Engineer: The target is the putative transcriptional regulatory protein pdtaR, from bacteria, possibly just one domain of it.

Target sequence: MKRILLVEDDKHLQFLIREELVDEGYEVVIAGDGIEAMSLLQAEDARNPDLIILDIRMPRMDGFETMGHILKSRVDSPIIIHSAFSGYKNHPLTMAADAYVVKSHDFTRLKATVSELLGAKDSVYPALVAQAV

Starting minibinder, 78 residues: MSEEKREELRSDFKRFFRRLAKQGITPYDFVEHWSDPELREVFKRVYGPDPEDFKNDPELREILEEIARELEEEEEEQ

A model of the two together, with the target as the first chain:
């Protein structure tokens, strides 16, 4: 089962996004801020998540700092930036993430991005292998 | 700086720049685009060195150049 770390402070969004991802068959771990996220990633028995979804809240600098700490760490998980604001797409620090998804009431793009990045990590064409079944 | 600290910094920076390379951004491109004071402060808080030090400190410049060369070689192997 693929594990996703969701870093999001809005309890309503935490619930909605977790529900969407659990319905897709993922395990979801929630961190309410960057400090909690780093604590989870540094825990003694921590299994690294297979993917990280990180909210960079405008205008909060702690989201960018959290991004920097994750990038510095030995965590090599794919990172999706999930932001309410599209203006950070060309920011050099956000371009170090694997994807940038603008927040929407429709989670289709977020879910597709998650599937794409987790599929690329698992390598080529599981669908071709599955079709032989 | 000590050899141990040098290797730690080099490893940290290589991980960062490898991610930028996925977006087509070289270490040299990143160093030249520090007009954003918020990004500059974030980098300093996380990594310690001022981004400008990659230009002005010979040891940090050597580290940058090593990383850039290694990432180019990895791209050629792809």
């Amino acid at each position: 089962m693929k594990r996703i770390l969701l870093v999001e402070d809005d309890k309503h969004l935490q619930f909605l996004i977790r529900e969407e991802l659990v319905d897709e068959g993922y395990e979801v771990v929630i961190a309410g801020d960057g400090i909690e996220a780093m604590s989870l990633l540094q825990a003694e028995d921590a299994r690294n998540p297979d993917l990280i979804i990180l909210d960079i809240r405008m205008p909060r600098m702690d989201g960018f700092e959290t991004m920097g700490h994750i990038l510095k760490s030995r965590v090599d998980s794919p990172i999706i930036i999930h932001s309410a604001f599209s203006g950070y797409k060309n920011h050099p620090l956000t371009m170090a993430a694997d994807a940038y998804v603008v927040k929407s009431h429709d989670f289709t793009r977020l879910k597709a991005t998650v599937s794409e990045l987790l599929g690329a990590k698992d390598s080529v064409y599981p669908a071709l292998v599955a079709q032989a079944v | 700086m000590s050899e141990e600290k040098r290797e730690e910094l080099r490893s940290d920076f290589k991980r960062f720049f490898r991610r930028l390379a996925k977006q087509g951004i070289t270490p040299y491109d990143f160093v030249e685009h520090w007009s954003d004071p918020e990004l500059r402060e974030v980098f300093k808080r996380v990594y310690g060195p001022d981004p400008e030090d990659f230009k002005n400190d010979p040891e940090l410049r050597e580290i940058l150049e090593e990383i850039a060369r290694e990432l180019e070689e990895e791209e050629e192997e792809q």

How does the binder sit?

Analyst: Every structure and outcome here is computed, not measured. The binder's first and third helices cover a hydrophobic patch that includes target L71, P92, L93, M95 and A96. Binder F16, L20, L39 and V42 supply nonpolar contacts, while V46 and Y47 lie against target K72. Around the rim, binder R19 and K22 pair with target D98, binder R45 pairs with target E65, and binder R15 hydrogen-bonds to the target backbone.

Engineer: The first trial is D50G, in a binder loop. What happens?

Analyst: It is a predicted gain and becomes the running best. Neither aspartate nor glycine keeps a contact with the target, but binder F16 now meets target P92, and binder W34 meets target P92 and M95. Glycine may let the loop settle differently, so any benefit appears indirect.

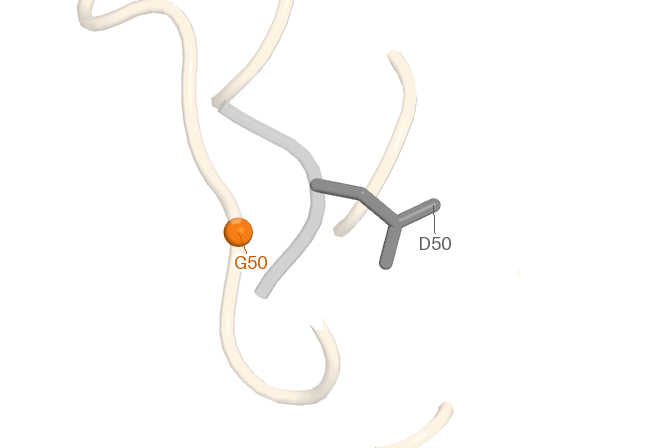
D50G, with the old binder laid onto the new pose; close-ups show old side chains gray, new ones orange and target residues blue, though none is near enough here. Dashes in these pictures mark polar contacts in a single prediction; the text follows the consensus of the predictions, so the two can differ.

Engineer: What about R19N with L20M, in the first helix?

Analyst: The pair comes out far behind in the prediction. Asparagine bonds to the backbone of target A96 but gives up arginine's salt bridge to D98, backbone bond to S77 and contact with L71. Methionine keeps target A96 and loses M95. Lost reach at position 19 is a plausible cause, though the changes are not separated.

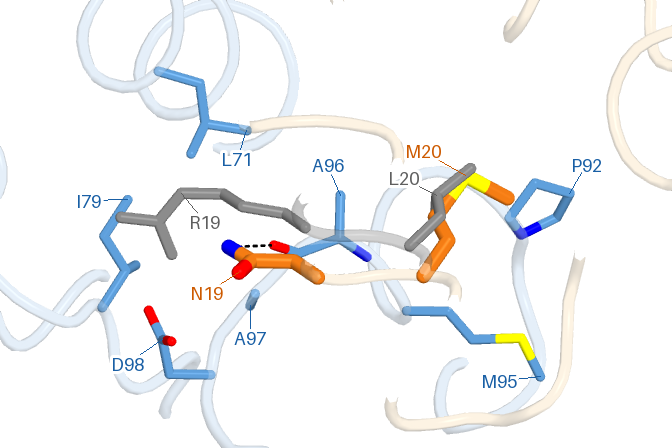
R19N and L20M among target L71, M95, A96 and D98.

Engineer: And R45E, in the third helix?

Analyst: That is predicted to diminish binding. Arginine forms a salt bridge with target E65, whereas glutamate puts a negative charge beside it, presumably turning attraction into repulsion.

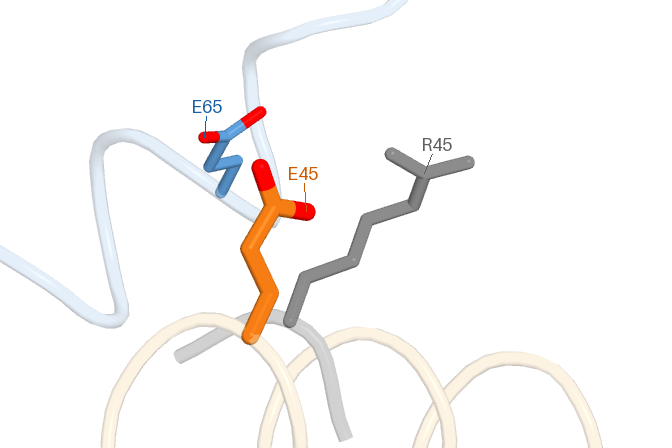
R45E beside target E65.

Engineer: How does F16L fare in the first helix?

Analyst: Predicted binding is essentially unchanged, so F16 stays. The ring rests on target L71, P92 and A96, while leucine only grazes L71, L93 and A96. Binder K22 also loses its salt bridge to target D98. The contacts don't explain why these losses cost so little.

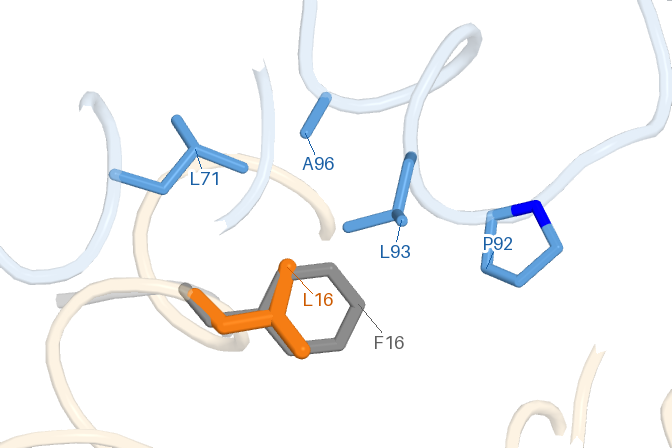
F16L with target L71, P92, L93 and A96.

Engineer: Next come D12E in the first helix and Y47W in the third. What is the result?

Analyst: Together they are predicted to boost binding, and both join D50G in the running best. Position 12 touches target K72 either way. At 47, tyrosine meets only target K72, but tryptophan spreads across G68, L71, K72 and L93. Its larger ring may outweigh the contacts lost between binder F16 and target P92 and between binder W34 and target M95, although this trial cannot divide the credit.

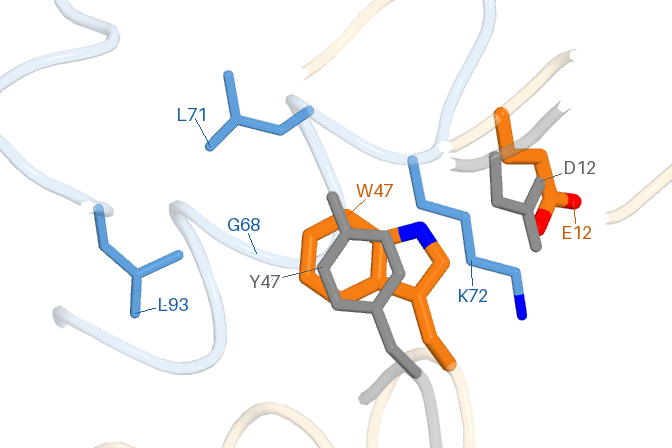
Y47W and D12E with target G68, L71, K72 and L93.

Engineer: What do F16R and the third-helix change V46I do together?

Analyst: They bring a large predicted loss. Arginine leaves target L71 and A96 for K72, while isoleucine picks up target E65 and stops packing against K72. The binder shifts, and its R19 loses the salt bridge to target D98. A charge probably suits the nonpolar site of F16 poorly, but V46I may contribute.

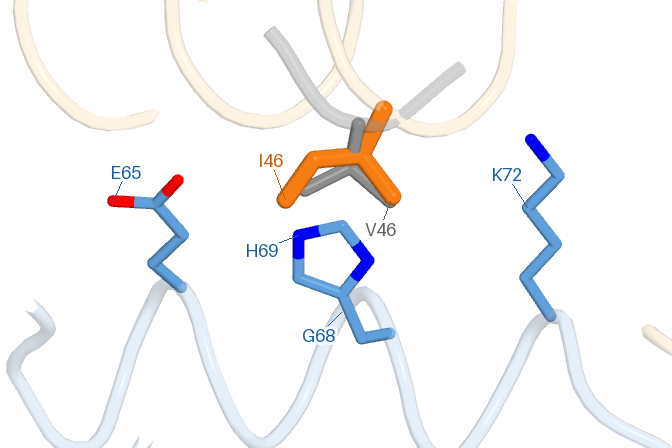
V46I, from the pairing with F16R, beside target E65, G68, H69 and K72.

Engineer: Suppose V46I comes with Q23E, in the first helix?

Analyst: Predicted binding is reduced. Isoleucine keeps valine's contacts and adds target E65. Glutamate retains glutamine's faint touch on target M95 but not on A97. A negative charge near target D98, or extra bulk against target G68, could be responsible; the contacts don't settle which.

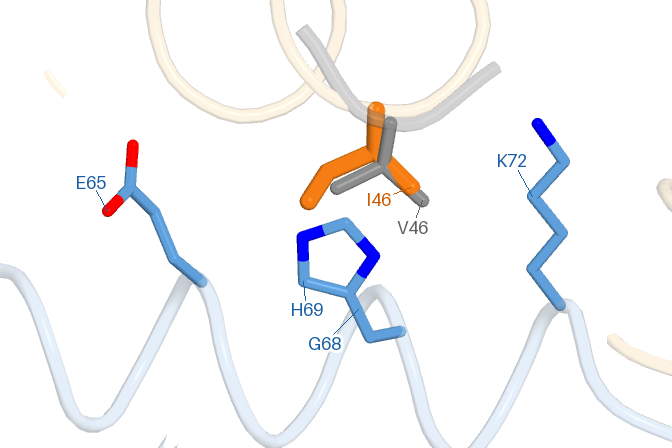
V46I, from the pairing with Q23E, beside target E65, G68, H69 and K72.

Engineer: What follows from R15E, in the first helix?

Analyst: It is expected to hurt. Glutamate removes a close approach of like charges with target R74, and binder S11 gains a hydrogen bond to that residue. But arginine's bonds to the backbone of target K72 and S73 disappear. Glutamate cannot donate to backbone carbonyls, and those bonds seem to matter more than the charge match.

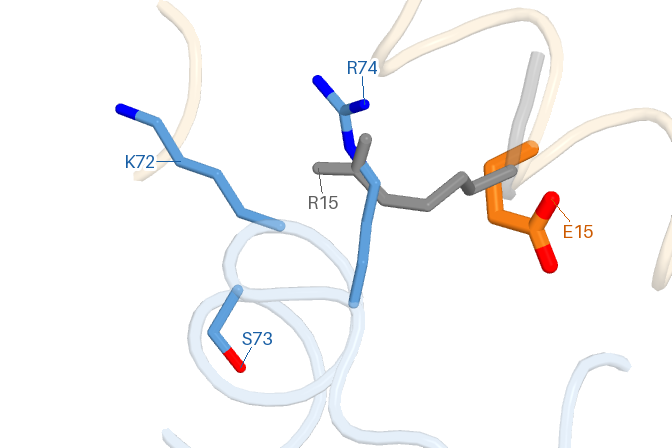
R15E near target K72, S73 and R74.

Engineer: How about I25W, in the loop after the first helix, with V46H?

Analyst: They come out about level in the prediction, and neither is kept. Tryptophan extends from target M95 to N90, H91 and P92, and histidine adds hydrogen bonding to target E65. Meanwhile binder V42 and F43 lose target L93, and binder R15 loses its bond to target S73. Gains and losses may cancel.

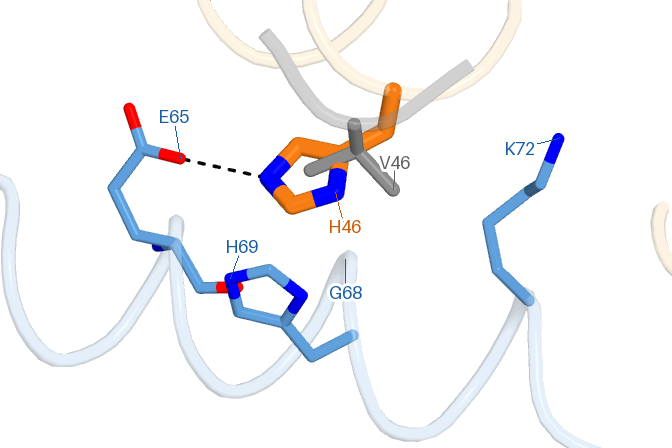
V46H with target E65, G68, H69 and K72.

Engineer: And Q23R by itself?

Analyst: There is no clear predicted gain or loss, so glutamine stays. Arginine turns light contact with target M95 and A97 into hydrogen bonds to their backbone. Perhaps these merely replace bonds to water.

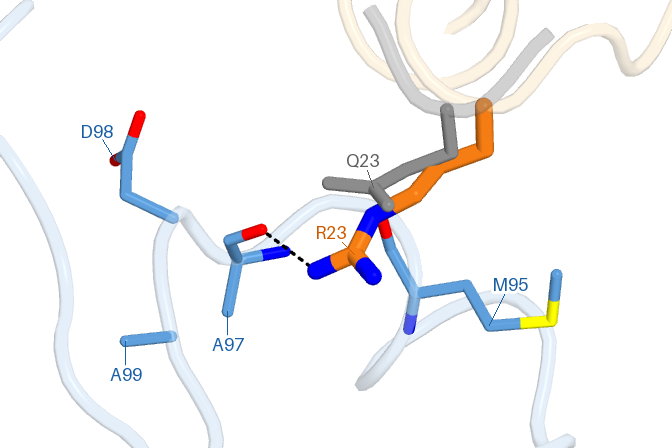
Q23R near target M95, A97, D98 and A99.

Engineer: What does R19L do?

Analyst: It comes out behind in the prediction. Arginine lies along target L71, I79 and A96, bonds to the backbone of S77 and A96, and pairs with D98. Leucine keeps only the packing against A96. Binder R15 rearranges toward target I70 and L71, apparently without making up the difference.

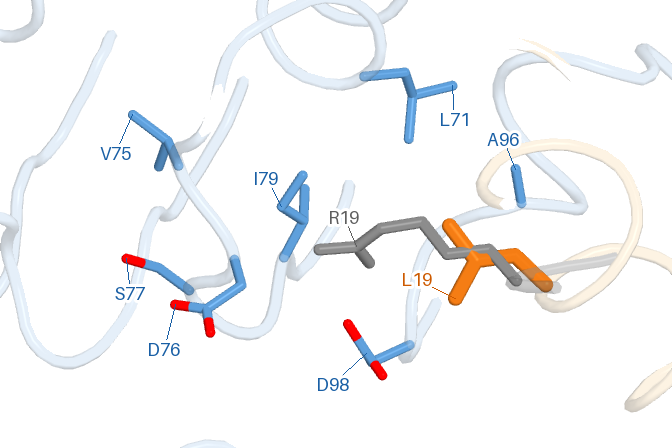
R19L with target L71, S77, I79, A96 and D98.

Engineer: And R19T at the same position?

Analyst: Predicted binding is sharply reduced. Threonine also reaches only target A96, and now binder F16 loses that residue while binder L20 loses target M95. Leucine may partly imitate arginine's nonpolar stem, which short polar residues such as threonine, or the earlier asparagine, do poorly.

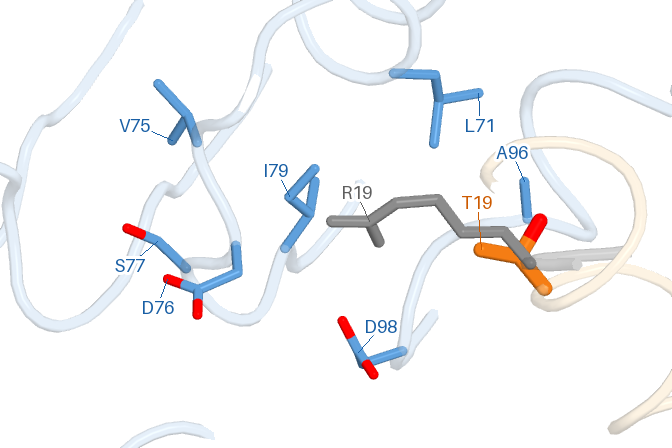
R19T with target L71, S77, I79, A96 and D98.

Engineer: Where does Q23M land?

Analyst: Predicted binding stays about the same, and the running best stands. Methionine rests against target M95, where glutamine only brushes M95 and A97. With arginine also neutral, this position seems to contribute little, though glutamate remains in doubt.

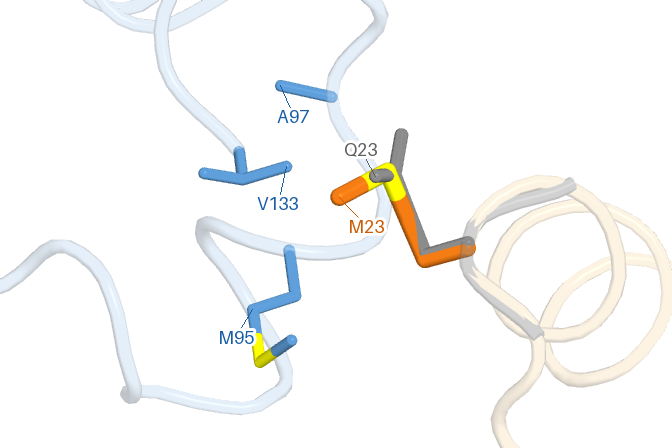
Q23M near target M95, A97 and V133.

Engineer: Back in the third helix, what about W47E?

Analyst: That is a large predicted loss. Tryptophan covers target G68, L71, K72 and L93, but with glutamate the binder cannot be placed reliably, so its new contacts are unknown. A small charged group is probably a poor substitute on this largely nonpolar surface, even with a lysine nearby.

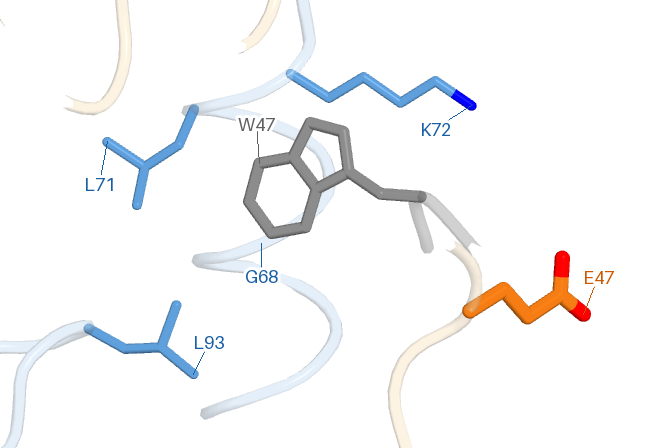
W47E laid onto the earlier design's pose, with target G68, L71, K72 and L93.

Engineer: And W47S?

Analyst: It is expected to hurt badly. Serine just skims target K72, leaving the rest of tryptophan's footprint, and binder L39 loses target H91. Since an uncharged replacement also suffers, the missing ring surface is the likely common cause.

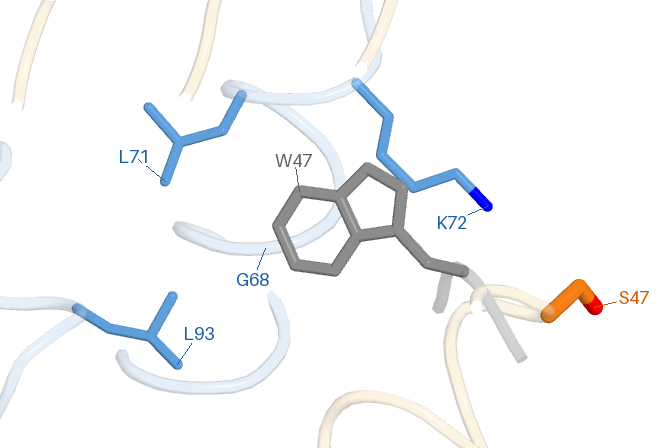
W47S with target G68, L71, K72 and L93.

Engineer: What happens with H33M, in the loop after the second helix?

Analyst: Predicted binding is improved, and M33 enters the running best. Histidine has no lasting target contact, whereas methionine settles against target P92, a good nonpolar partner. Binder F16 regains that proline too, and binder W34 adds target H91 and L93, while binder V42, F43 and W47 release the leucine. The benefit may come from closer packing around the proline.

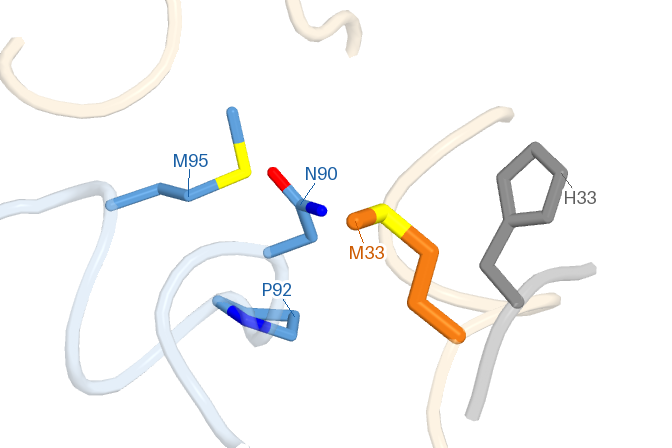
H33M near target N90, P92 and M95.

Engineer: How do F13L and F16L fare together in the first helix?

Analyst: They are predicted to diminish binding and are not kept. Position 13 has no persistent target contact either way, while L16 keeps target L71 but loses P92 and A96. F16L alone is neutral in an earlier design, so either F13 supports the binder's fold or the ring at 16 may matter more in this setting. This trial cannot tell.

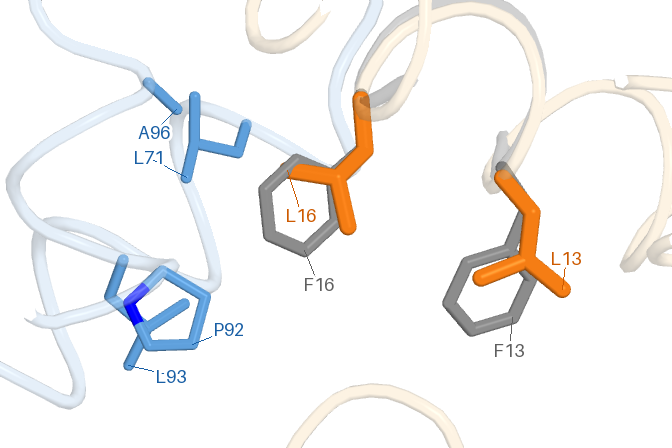
F16L and F13L with target L71, P92, L93 and A96.

Engineer: Which design is best overall?

Analyst: The one carrying D12E, H33M, Y47W and D50G. It comes out far ahead of the start in the prediction, with a confidently modelled interface.

Final sequence: MSEEKREELRSEFKRFFRRLAKQGITPYDFVEMWSDPELREVFKRVWGPGPEDFKNDPELREILEEIARELEEEEEEQ

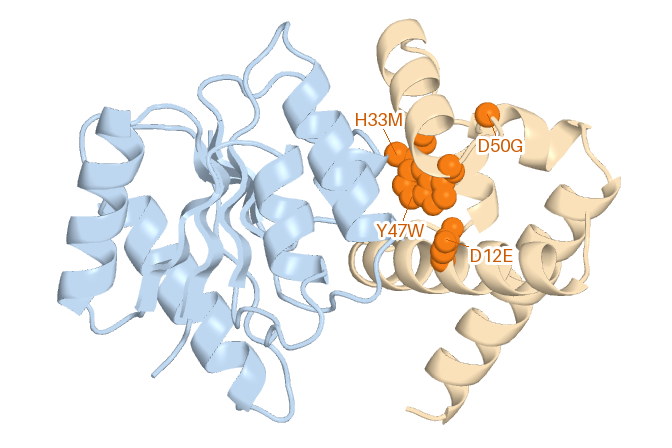
The whole final complex, with the target pale blue, the binder pale orange and side chains that differ from the start as orange spheres.

Engineer: So what does this target want from a binder?

Analyst: The predictions favor broad nonpolar coverage ringed by arginines. On the binder, that means tryptophan at 47 against target G68, L71 and K72, methionine at 33 against target P92, and a hydrophobic residue at 16, most safely phenylalanine. Binder R19 reaches target D98 and the S77 backbone, binder R15 bonds to the backbone of target K72 and S73, and binder R45 complements target E65. Glycine is favored at binder position 50, away from the interface, while 23 accepts glutamine, arginine or methionine.

They disfavor small or charged replacements at 47, shorter side chains at 19, and glutamate at 15 or 45. Arginine at 16, isoleucine at 46, glutamate at 23 and leucine at 13 also warrant caution, though each appears only alongside another change.